Antibody Fv designs against a Legionella acyl carrier protein

A tryptophan, the only one in the target sequence, sits in a helix between a phenylalanine and an aspartate at the binding site. The target is an acyl carrier protein from Legionella, possibly one domain of it, and the binder is an antibody Fv. All structures and binding effects described here are computed, not measured.

Target sequence: MMSEQTVCNLEQFCCKFISKELGAKQVDVQQNFDSLGLSSIQALSILSDLESALDISLPETLFWDCTNVRELTLYLSENYEQLEQKMKV

Starting design: VH: QVQLQESGGGLVNLGGSMTLSCVASGFTFKNYQMSWVRQTPEKTLELVAAITMFSLTTYYPDTLKGRVTISRDNAKKTLYLQMSSLNFEDTALYYCARAQLGSGALNYWGQGTTVTVSS VL: DIELTQSPPSLPVSLGDQVSISCRSSQSLQAFMGIDFFHWYLQKPGQSPKLVIYKASDRASGVPDRFSGSGSGTDFTLKISRVAAEDLGLYFCSQARPPVPTFGSGTKLEIK

This is the structural model for those sequences.
């Protein structure tokens, strides 16, 4: 079970990948993904980068099934193990 | 085997309140968006409410906002619908439904629980 | 609010007929990744609705290949070749764009 600080760190980690793809725009963790203006290619690129960084497999549909970064973070924390170690290495 | 079981329906007085429940089994409940959909006596289907995996976002039609509340308990694998200020138009068969990942299609529906509003 | 206009409201048929049901959306249902968030349901008498077609053209599990869906954006069609007795019932189109999914008014497929 991840600590609250680890969940917060994972949240910020996800935001970094999204911000990078959007040209360093700040991303509010509660902002609906629909409003971010991500193209299909950008969304797949972010998922691929997260898969590589965390050494996990993610559904292609995750940006639809999770409506914001906070939900994405909770999905990751509930469905994958040892993410804290992978974020730093 | 995916199963959804609604309960809590019945006869209720005009202006009253009630809570419906839906117990889920056979899938990882916490990973799915869930909905309440009702079918009127005229057989029209209407969304009543929807809720995301971790309850961070809820959806309501404008006509129902303020008097319905959807919630979920992922540990108990249970979906809830609270309704207040009931009127005759709320008489319907209320279904619990699970959204398919990636499409939002409601690929599993319960048997429904009937709510009848009387004077 | 996305309105769905479904037609016809009733379809009397003989078994073996080919039929089509149409549904028009007030707004494009094509969204994230080019997917049409548009679906078809069948409700057989005394049963709950069941998914038949999702994402406009993909058949749900266990749905025979005589069912096909077509269309994109705003105009969608469900086609049933060689209608069988188990195909009778009430058909609904639906859209699943956030924030509020909506349904068409229904088409009753019944023996003439």
């Amino acid at each position: 079970m991840m600590s609250e600080q680890t969940v917060c760190n994972l949240e910020q980690f996800c935001c970094k990948f999204i911000s990078k793809e959007l040209g360093a725009k700040q991303v509010d963790v509660q902002q609906n993904f629909d409003s971010l203006g991500l193209s299909s290619i950008q969304a797949l690129s972010i998922l691929s980068d997260l898969e590589s960084a965390l050494d996990i497999s993610l559904p292609e549909t995750l940006f639809w099934d999770c409506t914001n970064v906070r939900e994405l973070t909770l999905y990751l924390s509930e469905n994958y193990e040892q993410l804290e170690q992978k974020m730093k290495v | 085997q995916v199963q959804l079981q609604e309960s809590g329906g019945g006869l209720v007085n005009l202006g009253g309140s009630m809570t419906l429940s839906c117990v889920a089994s056979g899938f990882t409940f916490k990973n799915y968006q869930m909905s309440w959909v009702r079918q009127t006596p005229e057989k029209t289907l209407e969304l009543v409410a929807a809720i995301t995996m971790f309850s961070l976002t809820t959806y309501y039609p404008d006509t129902l906002k303020g008097r319905v509340t959807i919630s979920r308990d992922n540990a108990k694998k249970t979906l809830y619908l609270q309704m207040s200020s009931l009127n005759f138009e709320d008489t319907a068969l209320y279904y619990c439904a699970r959204a398919q990942l990636g499409s939002g299609a409601l690929n599993y529906w319960g048997q429904g629980t009937t709510v009848t509003v009387s004077s | 609010d996305i309105e769905l206009t479904q037609s016809p409201p009733s379809l009397p048929v003989s078994l073996g007929d080919q039929v089509s049901i149409s549904c028009r959306s007030s707004q494009s249902l094509q969204a994230f990744m080019g997917i049409d968030f548009f679906h078809w349901y069948l409700q057989k008498p005394g049963q709950s609705p069941k998914l038949v077609i999702y994402k406009a053209s993909d058949r749900a599990s266990g749905v025979p290949d005589r069912f096909s869906g077509s269309g994109s954006g705003t105009d969608f069609t469900l086609k049933i070749s060689r209608v069988a007795a188990e195909d009778l019932g009430l058909y609904f189109c639906s859209q699943a764009r956030p924030p509020v999914p909506t349904f068409g008014s229904g088409t009753k497929l019944e023996i003439k």

Numbering runs sequentially along each chain, without a standard antibody scheme. In the starting model, the light-chain loops gather around the tryptophan, target W64, and heavy-chain CDR-H3 meets its neighbour D65. Heavy-chain CDR-H1 and CDR-H2 lie along the target helix running from R70 to N79. Each trial is made on the best design so far and compared with it.

Trial 1. If heavy-chain G102A and light-chain F32L are introduced, binding is predicted to weaken. Heavy-chain G102, in CDR-H3, hydrogen-bonds through its backbone to target D65, while light-chain F32, in CDR-L1, rests against target F63 and W64. The variant cannot be placed reliably on the target. An added methyl may crowd the glycine's position, or leucine may cover the aromatic patch less well, but the effects cannot be separated. Both changes are dropped.

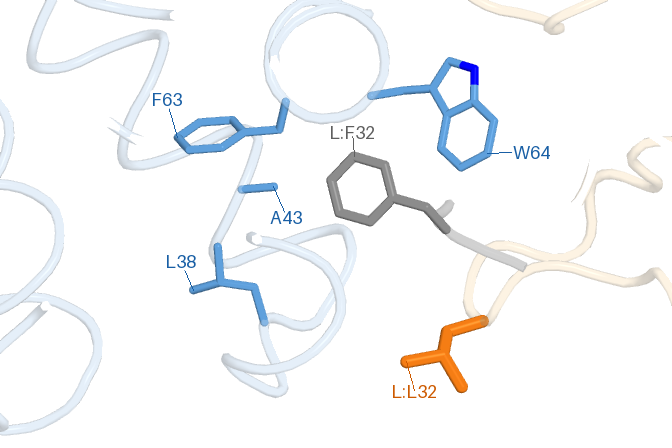
Light-chain F32L, laid onto the earlier design's pose near target F63 and W64, with the old side chain gray, the new one orange and target residues blue. Only one of the repeated predictions is pictured each time, with dashes for its possible hydrogen bonds; only those that persist from model to model count as bonds in the text.

Trial 2. Light-chain F37L makes the computed binding worse. The phenylalanine, in CDR-L1, lies against target W64, and with leucine there the model finds no dependable binding arrangement. Leucine is still hydrophobic but lacks a flat ring, which suggests that the tryptophan is better matched by an aromatic face. The phenylalanine stays.

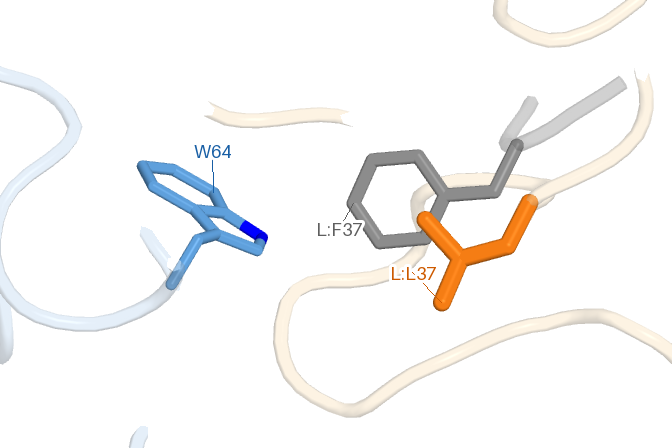
Light-chain F37L beside target W64.

Trial 3. In this model, heavy-chain N31K with light-chain M33L appears to leave the binder worse at binding the target. Heavy-chain N31, in CDR-H1, hydrogen-bonds to target N79. Light-chain M33, in CDR-L1, touches target S40 and L44 and makes a backbone hydrogen bond to S40. The variant's placement is uncertain. Lysine may be too long to replace the amide, and branched leucine may fit less easily than flexible methionine. Either could be responsible, and neither is kept.

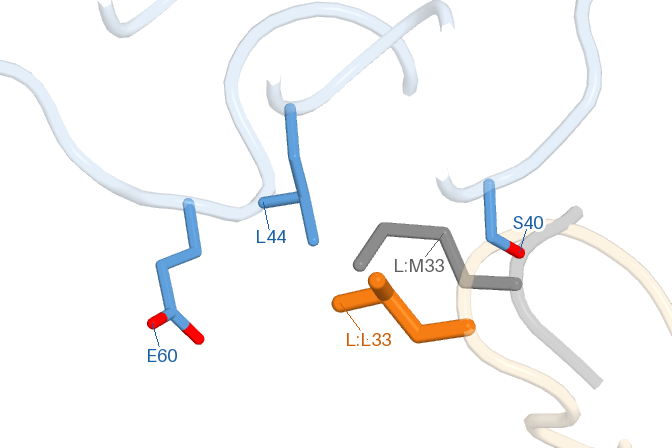
Light-chain M33L with target S40, L44 and E60.

Trial 4. With heavy-chain G102S, binding is expected to weaken. The glycine's backbone hydrogen bond to target D65 cannot be assessed with serine in place, because the complex is no longer modelled with confidence. Together with the alanine variant, this suggests that the loop needs either glycine's backbone freedom or its lack of a side chain to approach D65. The glycine is retained.

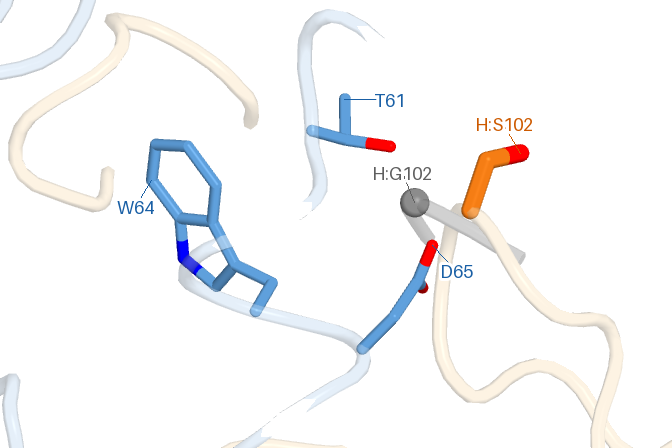
Heavy-chain G102S near target T61, W64 and D65.

Trial 5. Heavy-chain F54W makes the Fv a poorer binder in the prediction. The phenylalanine, in CDR-H2, sits against L74, Y75 and E78 on the target helix, whereas the tryptophan variant has no well-defined position on the target. The larger indole may not fit a surface that suits a single ring. The starting design remains the best design so far.

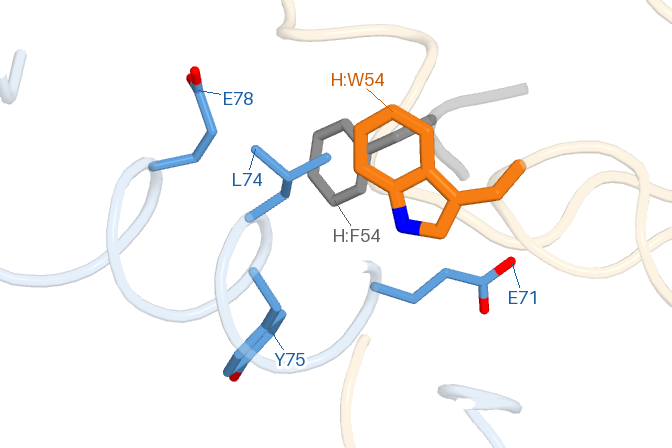
Heavy-chain F54W against target E71, L74, Y75 and E78.

Trial 6. In this model, heavy-chain T52S appears to improve binding. The CDR-H2 threonine both hydrogen-bonds to target E71 and presses against it, and serine keeps only the hydrogen bond. Elsewhere, heavy-chain K30 loses its hydrogen bond to the target E78 backbone, heavy-chain N31 loses its bond to target N79, and light-chain P98 leaves target W64. These losses do not explain the gain, though removing the methyl may let the loop settle more comfortably. The change is carried forward.

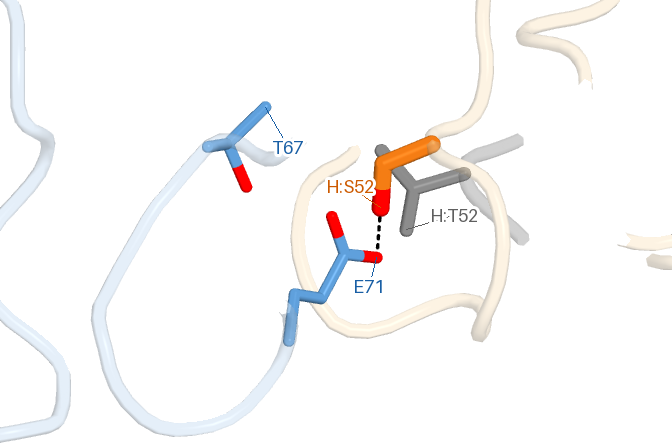
Heavy-chain T52S with target T67 and E71.

Trial 7. If heavy-chain L101F and light-chain F32E are introduced, predicted binding falls sharply. Beforehand, heavy-chain L101 in CDR-H3 leans on target D65, and light-chain F32 on target W64. Afterwards, no trustworthy complex emerges. Glutamate replaces a ring with a negative charge facing an already acidic target, and phenylalanine adds bulk beside D65. Both are plausible causes, and the pair is discarded.

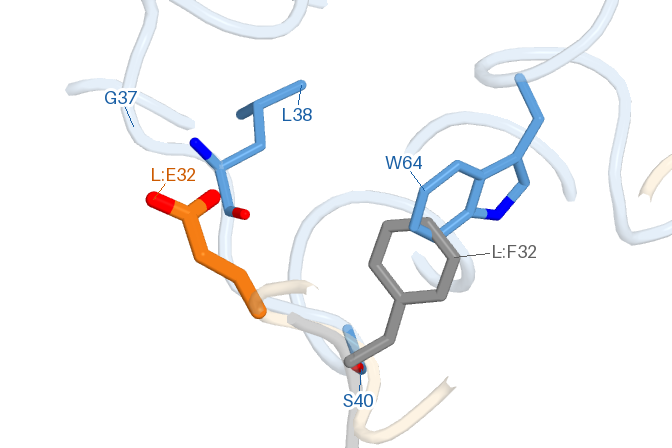
Light-chain F32E among target G37, L38, S40 and W64.

Trial 8. Heavy-chain L56V makes the modelled binding better. At this CDR-H2 position, leucine reaches target R70, E71 and L74, while the shorter valine meets just R70 and E71. The hydrogen bonds from heavy-chain K30 to the target E78 backbone and from heavy-chain N31 to target N79 return. A branch closer to the backbone may help seat the loops along the helix. The valine joins heavy-chain S52 in the best design so far.

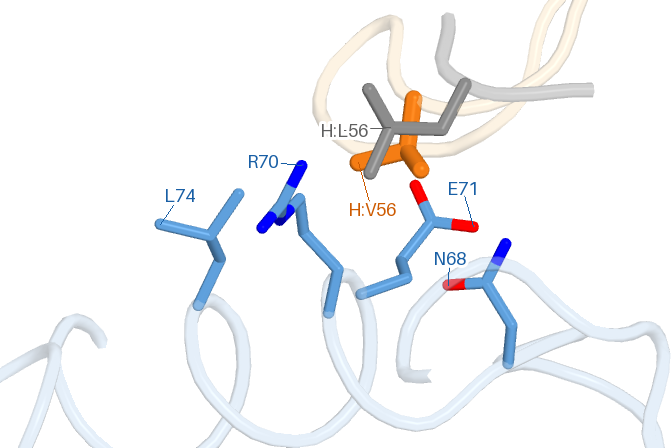
Heavy-chain L56V with target N68, R70, E71 and L74.

Trial 9. In this model, heavy-chain F54D appears to leave the binder far worse at binding. The phenylalanine now lies across target E71, L74, Y75 and E78, with a backbone hydrogen bond to E71. The aspartate variant cannot be positioned with any certainty. It probably suffers both from losing the ring and from putting a carboxylate between target glutamates, and it is set aside.

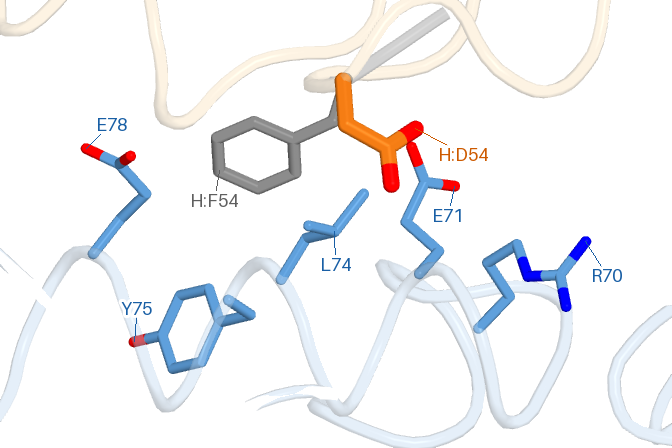
Heavy-chain F54D, laid onto the earlier design's pose near target E71, L74, Y75 and E78.

Trial 10. If heavy-chain F54W and V56P are introduced together, binding is predicted to weaken greatly. The original residues jointly cover the target helix from R70 to E78, and the variant yields no reliable arrangement. The tryptophan was already unfavourable alone in the starting design. Proline may add to the problem by constraining the CDR-H2 backbone, although it is not tested separately. Neither change is kept.

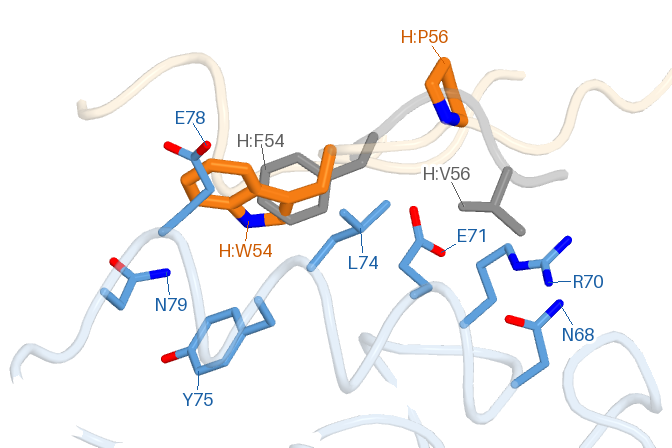
Heavy-chain F54W and V56P, laid onto the earlier design's pose along target R70, E71, L74, Y75 and E78.

Trial 11. Heavy-chain F54L with light-chain A31T makes the computed binding much worse. Heavy-chain F54 covers the target helix around L74 and Y75, while light-chain A31, in CDR-L1, has no consistent contact with the target. The model cannot settle on a placement for the variant. Losing the ring is the likelier cause, given the other results at that position, but an indirect effect of threonine is possible. Both are dropped.

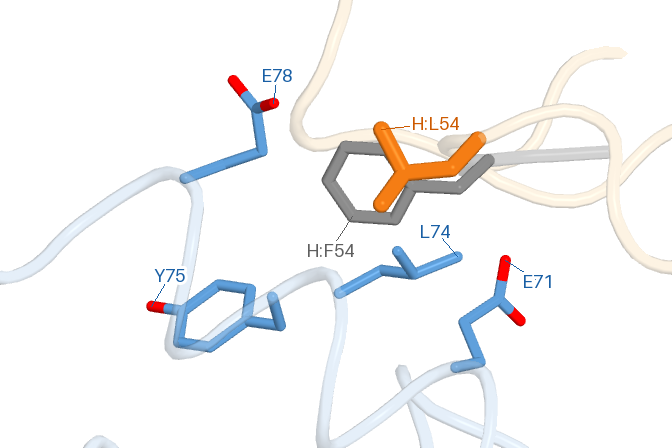
Heavy-chain F54L, laid onto the earlier design's pose beside target E71, L74, Y75 and E78.

Trial 12. In this model, heavy-chain M53L appears to weaken binding severely. The CDR-H2 methionine nestles against target D65 and C66, and its backbone hydrogen-bonds to target E71. With leucine, the bound arrangement becomes uncertain. The side chains are similar in size and hydrophobicity, so shape is the probable issue: an unbranched chain can bend into a space that a forked one cannot. The methionine stays.

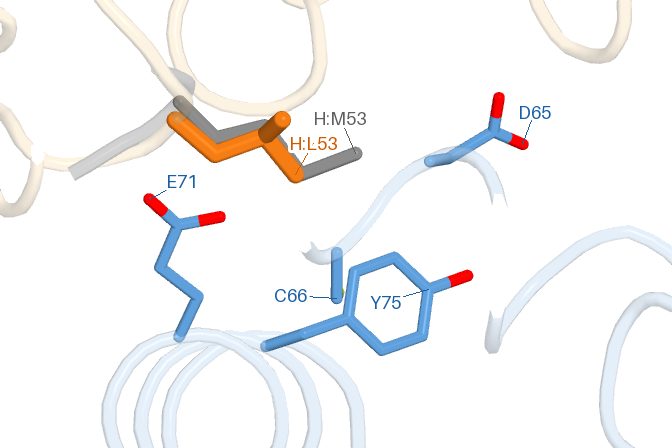
Heavy-chain M53L with target D65, C66, E71 and Y75.

Trial 13. If light-chain I35Y is introduced, binding is expected to stay about the same. Isoleucine and tyrosine both rest on target W64 from this CDR-L1 position. The spot seems to accept either an aliphatic or an aromatic side chain, with no evident benefit from the ring or its hydroxyl. The best design so far keeps isoleucine.

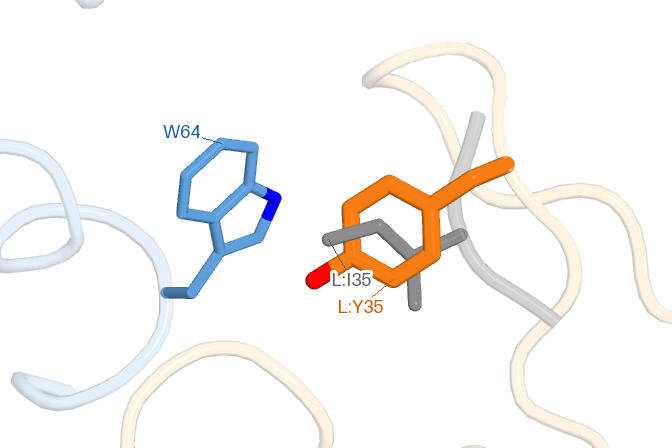
Light-chain I35Y beside target W64.

Trial 14. Heavy-chain L101P with light-chain V100P makes the predicted binding far better. Heavy-chain L101 lies against target D65, whereas the proline only grazes target T61 and D65. Light-chain position 100, in CDR-L3, has no lasting target contact as either residue. Elsewhere, heavy-chain N31 gains contact with target Y75, and heavy-chain M53 with target E71 and Y75. Heavy-chain F54 no longer presses on target E71, light-chain F32 leaves target F63, and light-chain M33 stops resting on target S40. The prolines may stiffen their loops in a favourable shape, since direct contacts hardly explain the gain. Neither can be credited alone, and both are carried forward.

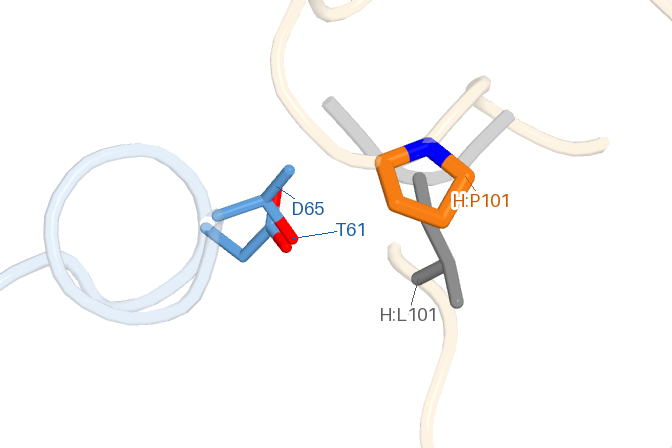
Heavy-chain L101P near target T61 and D65.

Trial 15. In this model, heavy-chain V56I with light-chain F32Y appears to leave binding about unchanged. Isoleucine keeps valine's contacts with target R70 and E71 and also reaches L74. Tyrosine behaves as the phenylalanine now does, touching target D34 and making a backbone hydrogen bond to target W64. Preserving the branch and the ring may be why the pair is tolerated, though opposing effects could cancel. Neither is adopted.

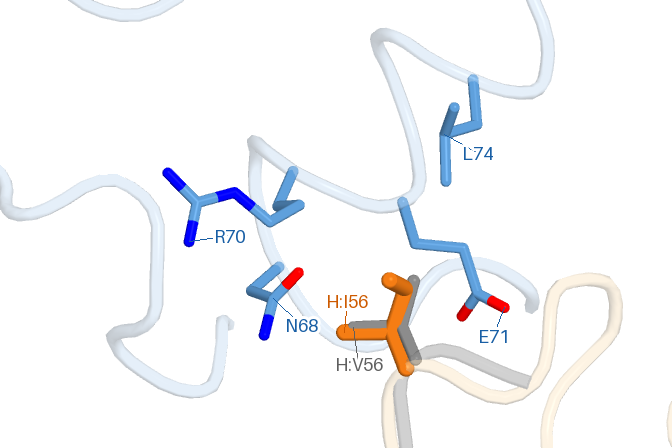
Heavy-chain V56I with target N68, R70, E71 and L74.

Trial 16. If heavy-chain F54R and light-chain R97Y are introduced, modelled binding becomes far weaker. The new heavy-chain arginine keeps the backbone hydrogen bond to target E71 and forms a salt bridge with target E78, but loses the ring's contact with target Y75. Heavy-chain K30 loses its own salt bridge to E78, and heavy-chain M53 stops packing against E71. In CDR-L3, light-chain R97 has a salt bridge to target D34 and a hydrogen bond to the target W64 backbone. Tyrosine gives up both, though it still touches D34 and hydrogen-bonds to it. New contacts elsewhere, including light-chain F32 on W64, evidently do not compensate. The lost ring and the lost light-chain charge may both matter, and the pair is discarded.

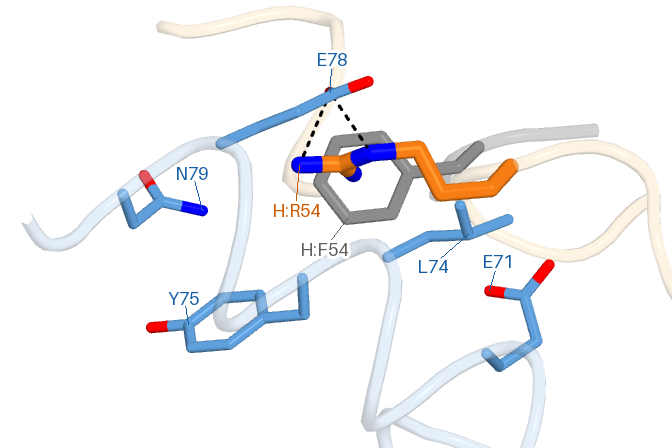
Heavy-chain F54R with target E71, L74, Y75, E78 and N79.

Trial 17. Light-chain G34S makes the predicted binding worse. Both glycine and serine only brush target S40 from CDR-L1, so the effect is probably indirect. Light-chain F32 loses its backbone hydrogen bond to target W64 while gaining contact with target F33 and W64. Heavy-chain M53 and V56 lose their packing on target E71 and R70, respectively, and heavy-chain K30 gains contact with target E78. Glycine may allow a loop shape that positions the whole Fv better, and it stays.

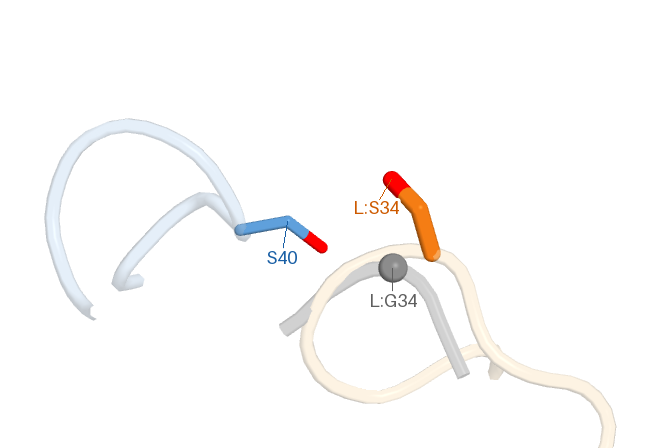
Light-chain G34S near target S40.

The best design overall comes from trial 14 and carries heavy-chain T52S, L56V and L101P with light-chain V100P. Its interface is modelled with confidence, and it is predicted to bind far better than the starting design.

Final design: VH: QVQLQESGGGLVNLGGSMTLSCVASGFTFKNYQMSWVRQTPEKTLELVAAISMFSVTTYYPDTLKGRVTISRDNAKKTLYLQMSSLNFEDTALYYCARAQPGSGALNYWGQGTTVTVSS VL: DIELTQSPPSLPVSLGDQVSISCRSSQSLQAFMGIDFFHWYLQKPGQSPKLVIYKASDRASGVPDRFSGSGSGTDFTLKISRVAAEDLGLYFCSQARPPPPTFGSGTKLEIK

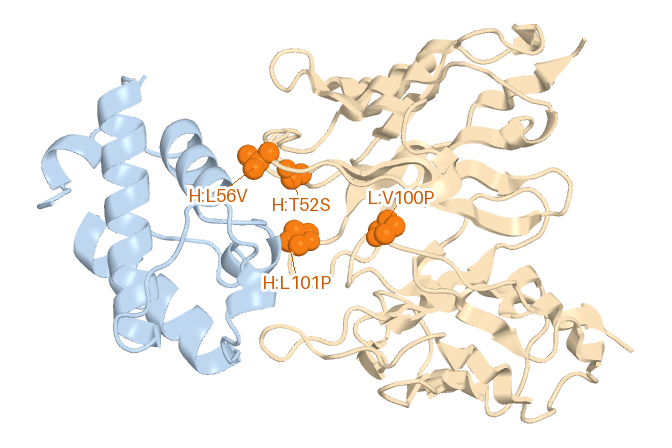
The final complex, with the target pale blue, the binder pale orange and side chains that differ from the start shown as orange spheres.

The predictions favour a binder that surrounds target W64 with hydrophobic side chains while covering the helix from R70 to N79. Around W64, that means phenylalanine at light-chain 37, methionine at 33, an aromatic ring at 32 and isoleucine or tyrosine at 35, with light-chain R97 pairing with target D34. Some of these preferences rest only on paired changes.

Along the helix, the models favour phenylalanine at heavy-chain 54 against target L74, Y75 and E78, and flexible methionine at heavy-chain 53. They prefer a small hydroxyl side chain at heavy-chain 52 for target E71, and a beta-branched one at heavy-chain 56. Heavy-chain K30 and N31 supply polar partners for target E78 and N79, while heavy-chain Q33 and T57 hydrogen-bond to the target D65 backbone and to T67.

In the loops, the predictions favour the paired prolines at heavy-chain 101 and light-chain 100. They argue against adding a side chain at heavy-chain G102 or light-chain G34, swapping leucine for the methionines and rings at the interface, or replacing heavy-chain F54 with anything larger or charged.